# Design review: a minibinder against a DUF3850 domain-containing protein

The target is a DUF3850 domain-containing protein.

Target sequence: MEIRKKTWPELFQKMCDGKKTTDLRLADFNIAEGDTLVLEEYDPTLKKYTGRTLRMNVKNLTKVQLMDFHTSEDIQKHGHWVIELEK

Starting binder: MSILEVLKKILKGDYEVEDIQKVQMEVLRVSKKHGDKEGIKIVRKFVKNIGEGEIPLKSVRALMKFFKKYS

Backbone model:
């Protein structure tokens, strides 16, 4: 399965360079080992997608519960995916 | 590594989930010690932005100011 996710330019570039191999996301979507994660570079200053994308294979998944101080329904309900990626 | 150094790593995108957890734990510790809940408000936005593939520039800088206030 192919999942597309917005990624700010600094994180996108580190993934391109191989300097960052994990992605931390709110776990409000389905994803599994062997899926493809397509990172879509989004420039928050220009408020638009730049047109760069990076396809990465989902190598490993862990779901974690980050502390939300009982004030965020999404974090409390879903938790976060820690996604290990490979090219 | 100091909490300020951890926050600087996060600004560069050089973080793992353990770094995020360390920030959350330190905010809770400092907020309880000093009776100041402003750090808790900031860290909520910080975690939200991280989970959406962003670098939370404003939140990190605000957290730096919060921790420096009590350093």
């Amino acid at each position: 399965m192919e999942i597309r996710k917005k990624t700010w330019p600094e994180l996108f570039q580190k993934m391109c360079d191989g300097k960052k191999t994990t992605d931390l996301r709110l776990a409000d979507f389905n994803i599994a080992e062997g899926d493809t994660l397509v990172l879509e570079e989004y420039d928050p200053t220009l408020k638009k997608y730049t047109g760069r994308t990076l396809r990465m294979n989902v190598k490993n998944l862990t779901k974690v519960q980050l502390m939300d101080f009982h004030t965020s329904e999404d974090i409390q309900k879903h938790g976060h995916w820690v996604i290990e990626l490979e090219k | 590594m100091s909490i300020l150094e951890v926050l600087k790593k996060i600004l560069k995108g050089d973080y793992e989930v353990e770094d995020i957890q360390k920030v959350q734990m330190e905010v809770l510790r400092v907020s309880k010690k000093h009776g100041d809940k402003e750090g808790i408000k900031i860290v909520r936005k910080f975690v939200k932005n991280i989970g959406e593939g962003e670098i939370p520039l404003k939140s990190v800088r605000a957290l730096m100011k919060f921790f420096k206030k009590y350093s």

All structures and binding effects here are computed rather than measured, and may be mistaken.

## 1. P56F

P56F replaces a proline in binder helix 4 that has no stable contact with the target. The model suggests that affinity ends up far higher than before, and this variant becomes the current lead.

F56 packs against target W8, and the binder shifts. Its L11 backbone and Y15 ring also reach W8, and its E16 forms a salt bridge with target K20, while a salt bridge to target K14 and packing on target L11 and V82 disappear. Covering the tryptophan's broad ring probably outweighs those losses.

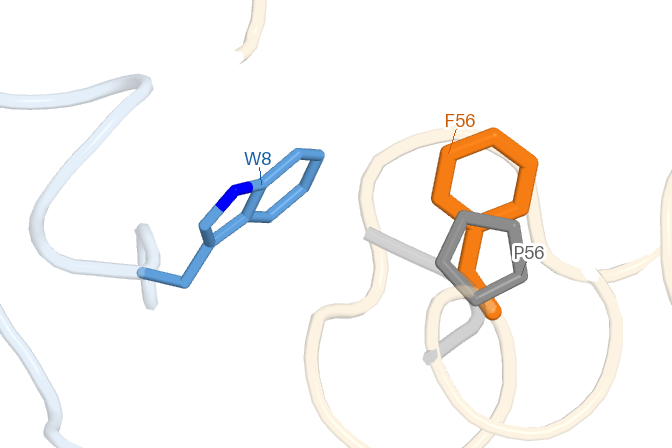
P56F beside target W8, with the old binder laid onto the new pose, the old side chain gray, the new one orange and the target blue. In every panel, a dashed line is a polar contact in that particular model; the discussion ignores those that don't recur across predictions.

## 2. V17I

V17I adds a carbon to a helix 2 side chain that rests on target L24. Predicted binding holds about level, and the current lead stays.

I17 touches target V64 and L66 as well as L24. This hydrophobic patch seems to have room for a larger residue, though the added contacts bring no evident benefit.

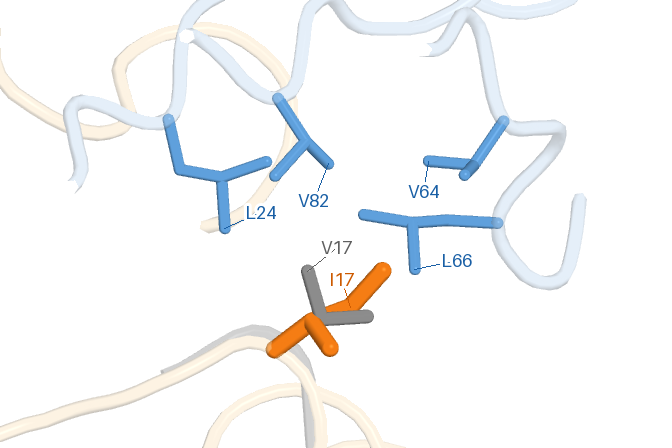
V17I with target L24, V64, L66 and V82.

## 3. L11A and K12N

Both mutations lie in binder helix 1, where L11 hydrogen-bonds to target W8 through its backbone and K12 only grazes target E10, L11 and K14. The prediction is essentially no change from the current lead, so neither is kept.

A11 retains the hydrogen bond, which needs no particular side chain, and N12 remains as peripheral as the lysine. That probably explains the tolerance.

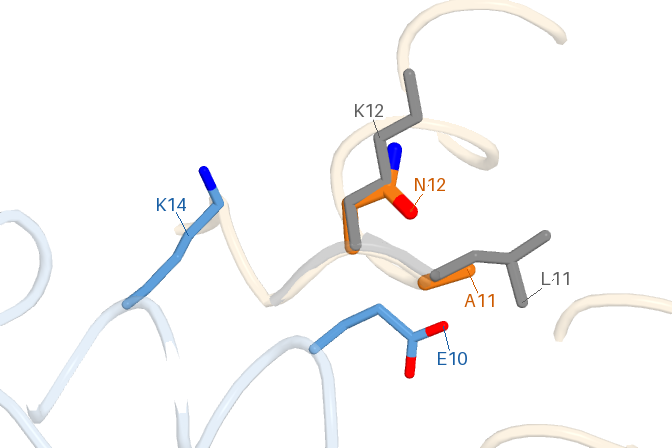
L11A and K12N with target E10 and K14.

## 4. E54L and L57D

This variant changes two helix 4 residues: E54, which packs against target P44 and forms a salt bridge with target K47, and L57, which lies on target W8. The model suggests that the pair leaves affinity far lower, and the current lead is retained.

No reliable bound arrangement emerges. Losing the salt bridge and placing a carboxylate against tryptophan are both plausible costs, but they cannot be separated.

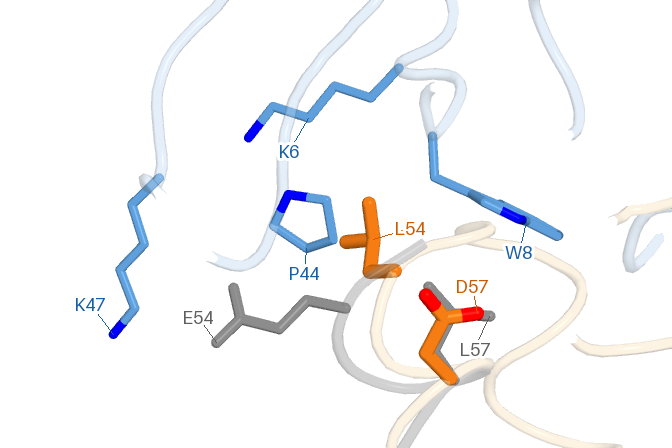
E54L and L57D laid onto the earlier design's pose, with target K6, W8, P44 and K47.

## 5. L28F

L28F puts an aromatic ring in helix 2, where leucine contacts target F69. Computed binding stays about the same, and L28 remains.

F28 also meets F69, while binder Q24 loses its contact with that ring. Either hydrophobic side chain appears adequate here.

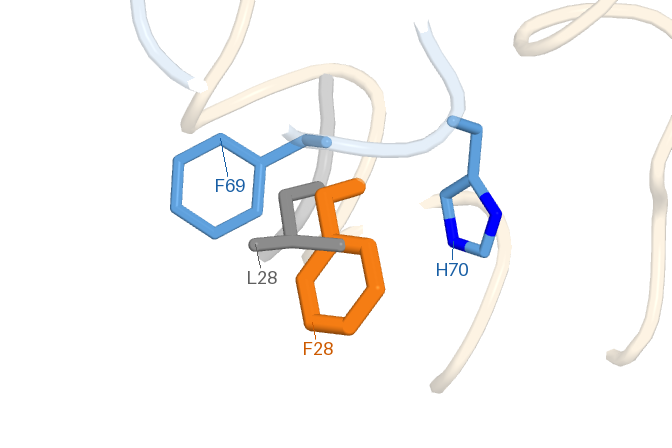
L28F with target F69 and H70.

## 6. Y15F and F56D

Binder loop residue Y15 packs against target W8 and K20, with a backbone hydrogen bond to the latter, and binder F56 also covers W8. Together, Y15F and F56D give a large predicted regression from the current lead and are dropped.

F15 keeps only the backbone bond, and D56 makes no lasting contact. Binder G51 and G53 gain backbone bonds, but binder L11 loses its own, and V47 leaves target L66 and I75. Reduced aromatic packing around W8 is a likely cause, although neither mutation is isolated.

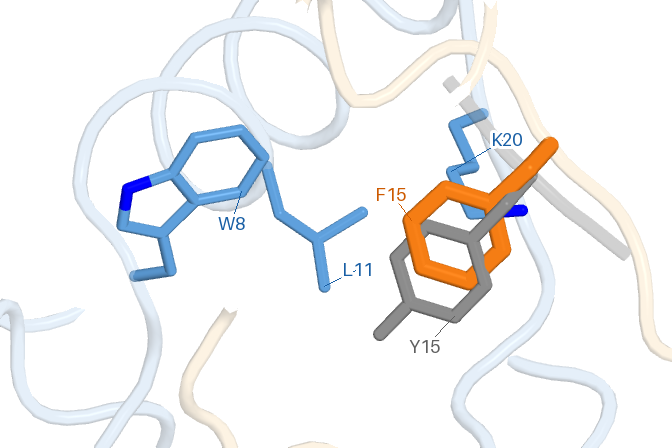
Y15F with target W8, L11 and K20.

## 7. K12E and I40M

K12E reverses a helix 1 charge at the fringe of target E10, L11 and K14, while I40M alters a helix 3 residue lying on target F69. The model suggests higher affinity than before, and both mutations enter the current lead.

E12 is still peripheral and M40 still meets F69, so the contacts do not explain the gain. Glutamate might suit the nearby target K14, or flexible methionine might fit better, but this variant cannot assign credit.

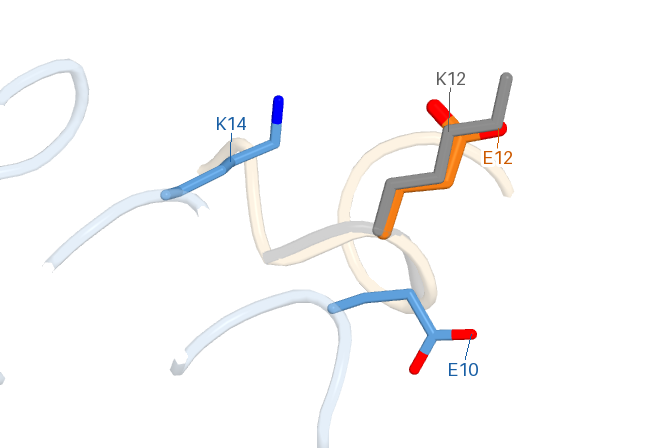
K12E with target E10 and K14.

## 8. F56Y

F56Y adds a hydroxyl to the helix 4 ring that sits against target W8. Predicted binding worsens, so F56 stays.

Y56 still contacts W8, but binder Y15 no longer packs against target K20. The hydroxyl may be costly to remove from water, or may nudge neighbouring residues out of position. Being aromatic seems insufficient at this site.

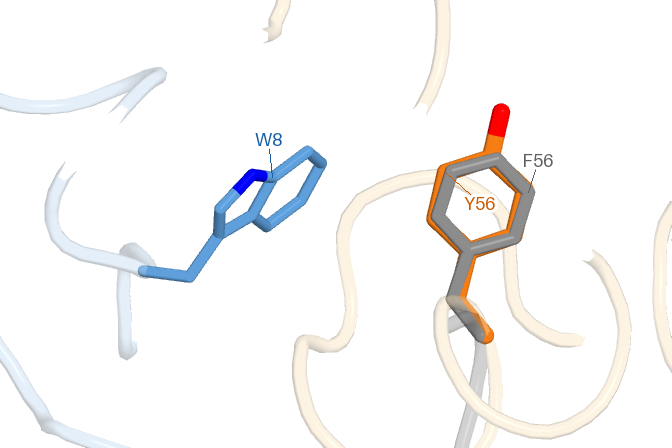
F56Y with target W8.

## 9. L57I

L57I moves the branch point of another helix 4 side chain touching target W8. The computed result shows no real change from the current lead, which keeps leucine.

I57 preserves the W8 contact. Binder E54 trades packing on target P44 for K47, and binder K48 reaches target D74. The two isomers probably offer the tryptophan similar nonpolar surfaces.

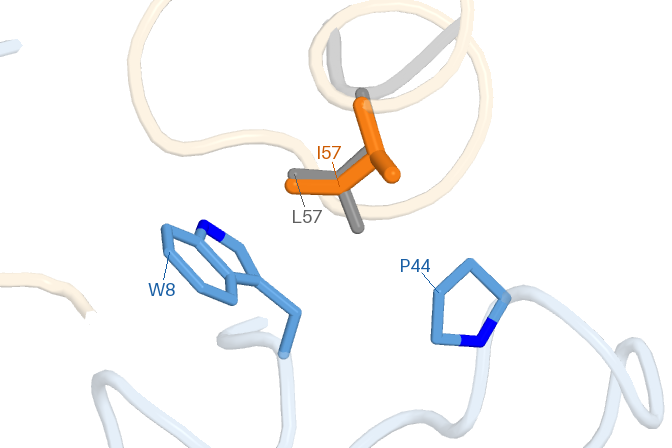
L57I with target W8 and P44.

## 10. E52D

E52D shortens an acidic loop residue that forms a salt bridge with target R25. The model leaves affinity about where it was, and E52 is retained.

D52 only brushes target W8 and R25, while binder K48 gains contact with target D74. The salt bridge may contribute little, as is common for charge pairs exposed to water.

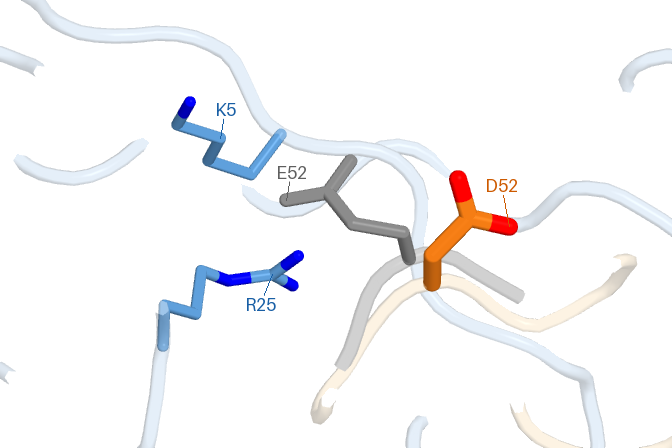
E52D with target K5 and R25.

## 11. V43A

V43A trims a helix 3 residue that packs against target F69. Modelled binding weakens, and the mutation is not kept.

A43 still touches F69, and binder helix 2 adjusts: V27 reaches the same ring, and L28 replaces M25 against target M67. Alanine probably fills the space less well, loosening either the interface or the binder's own core.

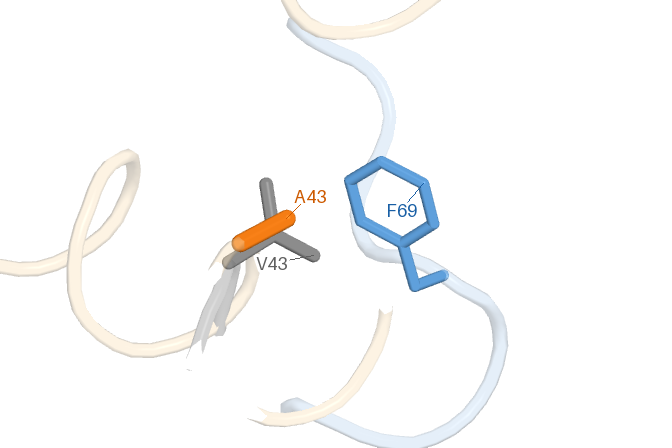
V43A with target F69.

## 12. G51M

G51M adds a long side chain to a loop position whose backbone hydrogen-bonds to target R25. The prediction is a severe regression from the current lead, so glycine stays.

The model cannot place this variant with confidence, leaving no new contacts to interpret. Glycine permits close approaches and unusual backbone angles, and methionine may interfere with either.

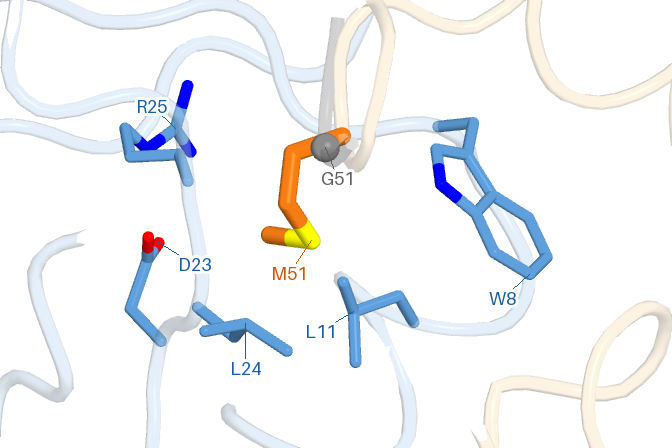
G51M with target W8, L11, D23, L24 and R25.

## 13. Q24F

Q24F replaces a helix 2 glutamine that hydrogen-bonds to the backbone of target M67 and packs against both M67 and F69. The model suggests lower affinity than before, and Q24 remains.

F24 keeps only the M67 packing, and binder M40 loses contact with target F69. Phenylalanine cannot replace the amide's hydrogen bond, and its bulk may disturb nearby packing. Even this hydrophobic patch seems to benefit from a polar partner for its backbone.

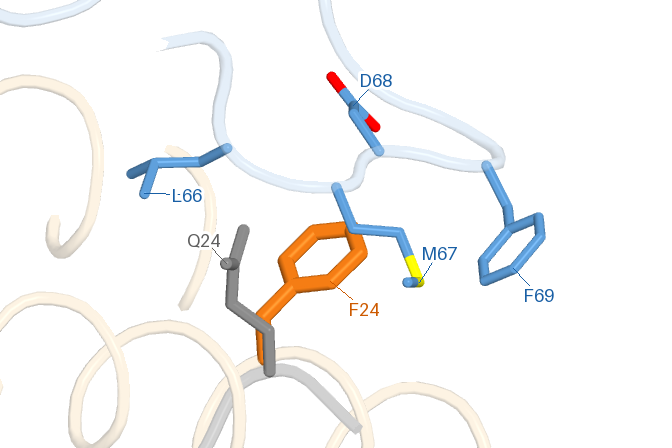
Q24F with target L66, M67, D68 and F69.

## 14. Y15R

Y15R introduces a positive charge at the loop position that packs against target W8 and K20 and bonds to K20 through its backbone. Predicted binding worsens sharply, and the current lead stands.

R15 instead forms a salt bridge with target D23, packs against target L24 and bonds to its backbone, but lies near the like charge of target R25. Binder L11 and G51 lose their backbone bonds. Uncovering W8 and approaching R25 probably cost more than the new interactions return, even with added salt bridges from binder D14.

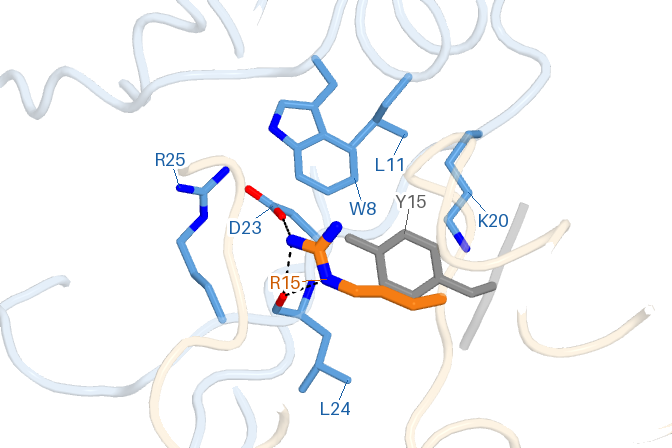
Y15R with target W8, L11, K20, D23, L24 and R25.

## 15. G53P

G53P changes the loop residue just before helix 4, a glycine in only glancing contact with target W8. The computed result is an improvement on the current lead, and the mutation is carried forward.

P53 packs against target K6, T7, Y42 and P44. Binder E54 gains packing and a hydrogen bond with Y42, and binder R44 reaches target H70, although Q24 leaves target F69. Proline probably helps by filling unused space and stiffening the loop.

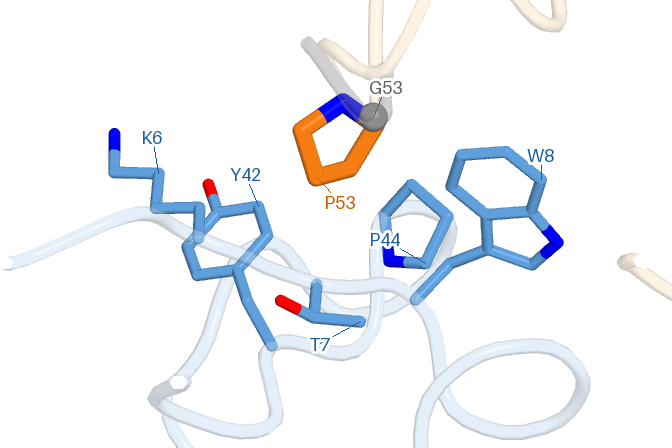
G53P with target K6, T7, W8, Y42 and P44.

## 16. Y15E and E54F

Binder Y15 now rests on target W8 and keeps its backbone bond to target K20, while binder E54 bonds to target Y42 and packs against Y42 and P44. The model suggests that Y15E with E54F leaves affinity far lower, and neither is adopted.

E15 retains the backbone bond and forms a salt bridge with K20 but abandons W8. Its neighbour E16 loses its links to target K20 and T22. F54 meets target P44 and K47, giving up Y42. Either set of losses could account for the decline.

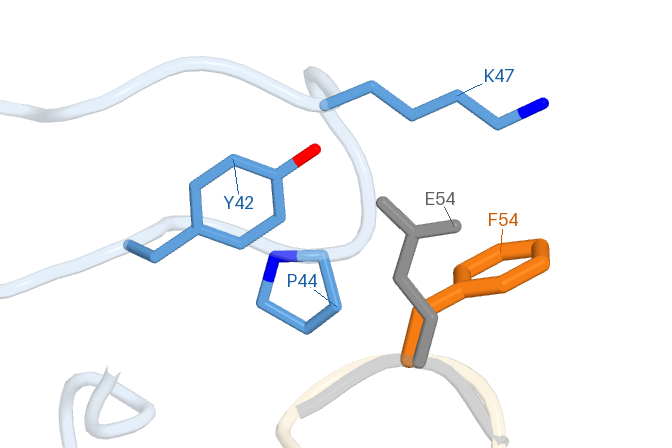
E54F with target Y42, P44 and K47.

## 17. M40I

M40I restores the starting residue where helix 3 contacts target F69. Predicted binding holds roughly steady, and the current lead keeps M40.

I40 packs against the same ring. Methionine therefore seems dispensable in this background, which weakens the case that it alone drives the gain in variant 7.

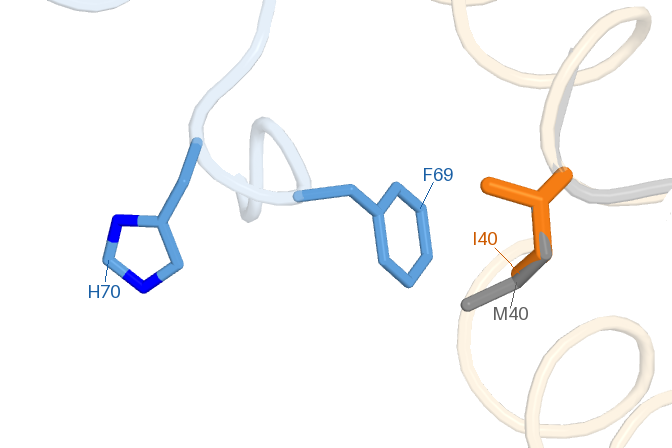
M40I with target F69 and H70.

## 18. E12N

E12N removes a helix 1 charge that sits loosely beside target E10, L11 and K14. The model reports little change from the current lead, so E12 stays.

N12 skims the same residues and target W8. A negative charge appears unnecessary here. Removing lysine might matter, but variant 3 does so alongside L11A without benefit, so the gain in variant 7 remains unexplained.

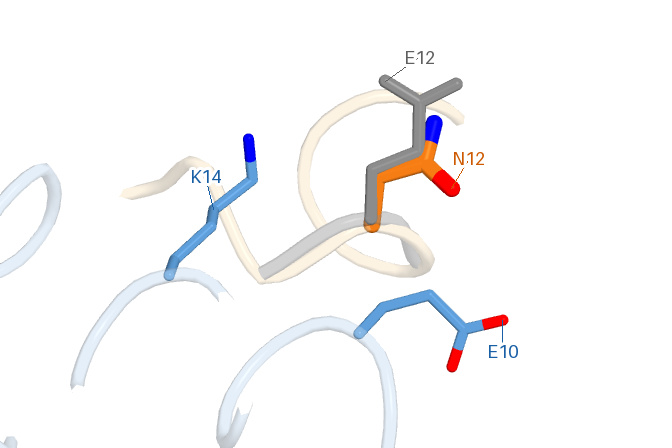
E12N with target E10 and K14.

## 19. I50V

I50V removes a carbon from a loop residue lying against target L24. The model suggests that affinity stays about where it was, and I50 is retained.

V50 keeps that contact and also touches target R25. The smaller branched side chain probably covers enough of the same surface.

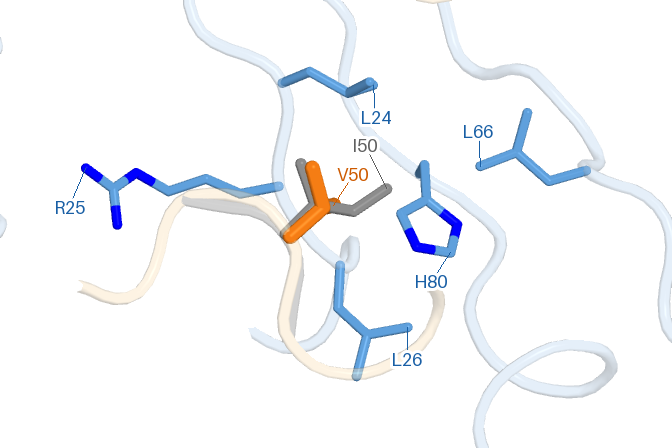
I50V with target L24, R25, L26, L66 and H80.

## The final design

The best design overall is variant 15, which carries K12E, I40M, G53P and P56F. It is predicted to bind far better than the start, and its interface is modelled with confidence.

Final binder: MSILEVLKKILEGDYEVEDIQKVQMEVLRVSKKHGDKEGMKIVRKFVKNIGEPEIFLKSVRALMKFFKKYS

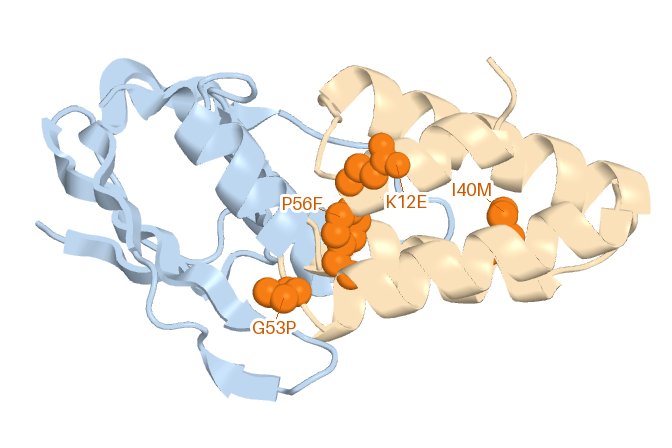
The whole final complex, with the target pale blue, the binder pale orange and side chains that differ from the start as orange spheres.

## What this target wants from a binder

The predictions favor hydrophobic cover for target W8, supplied by binder Y15, F56 and L57. Phenylalanine is preferred to proline or tyrosine at 56, and leucine or isoleucine serves at 57. Tyrosine is the safest choice at 15: every variant replacing it fares far worse, though only Y15R tests the position alone.

Around target M67 and F69, the predictions favor a binder with a hydrogen-bonding glutamine at 24 and valine over alanine at 43. Position 28 accepts leucine or phenylalanine, and 40 accepts isoleucine or methionine. Against target L24, valine and isoleucine serve about equally at binder positions 17 and 50.

In the loop before helix 4, the favored residues are glycine at 51, whose backbone meets target R25, and proline at 53, against target Y42 and P44. Binder E54 adds a hydrogen bond to Y42, although its importance is never isolated. Positions 12 and 52 tolerate the polar alternatives tried.

The predictions argue against charged residues in place of those covering target W8, bulk at binder position 51, and trading the Q24 hydrogen bond for an aromatic ring. Additional contacts or salt bridges alone do not reliably raise predicted affinity.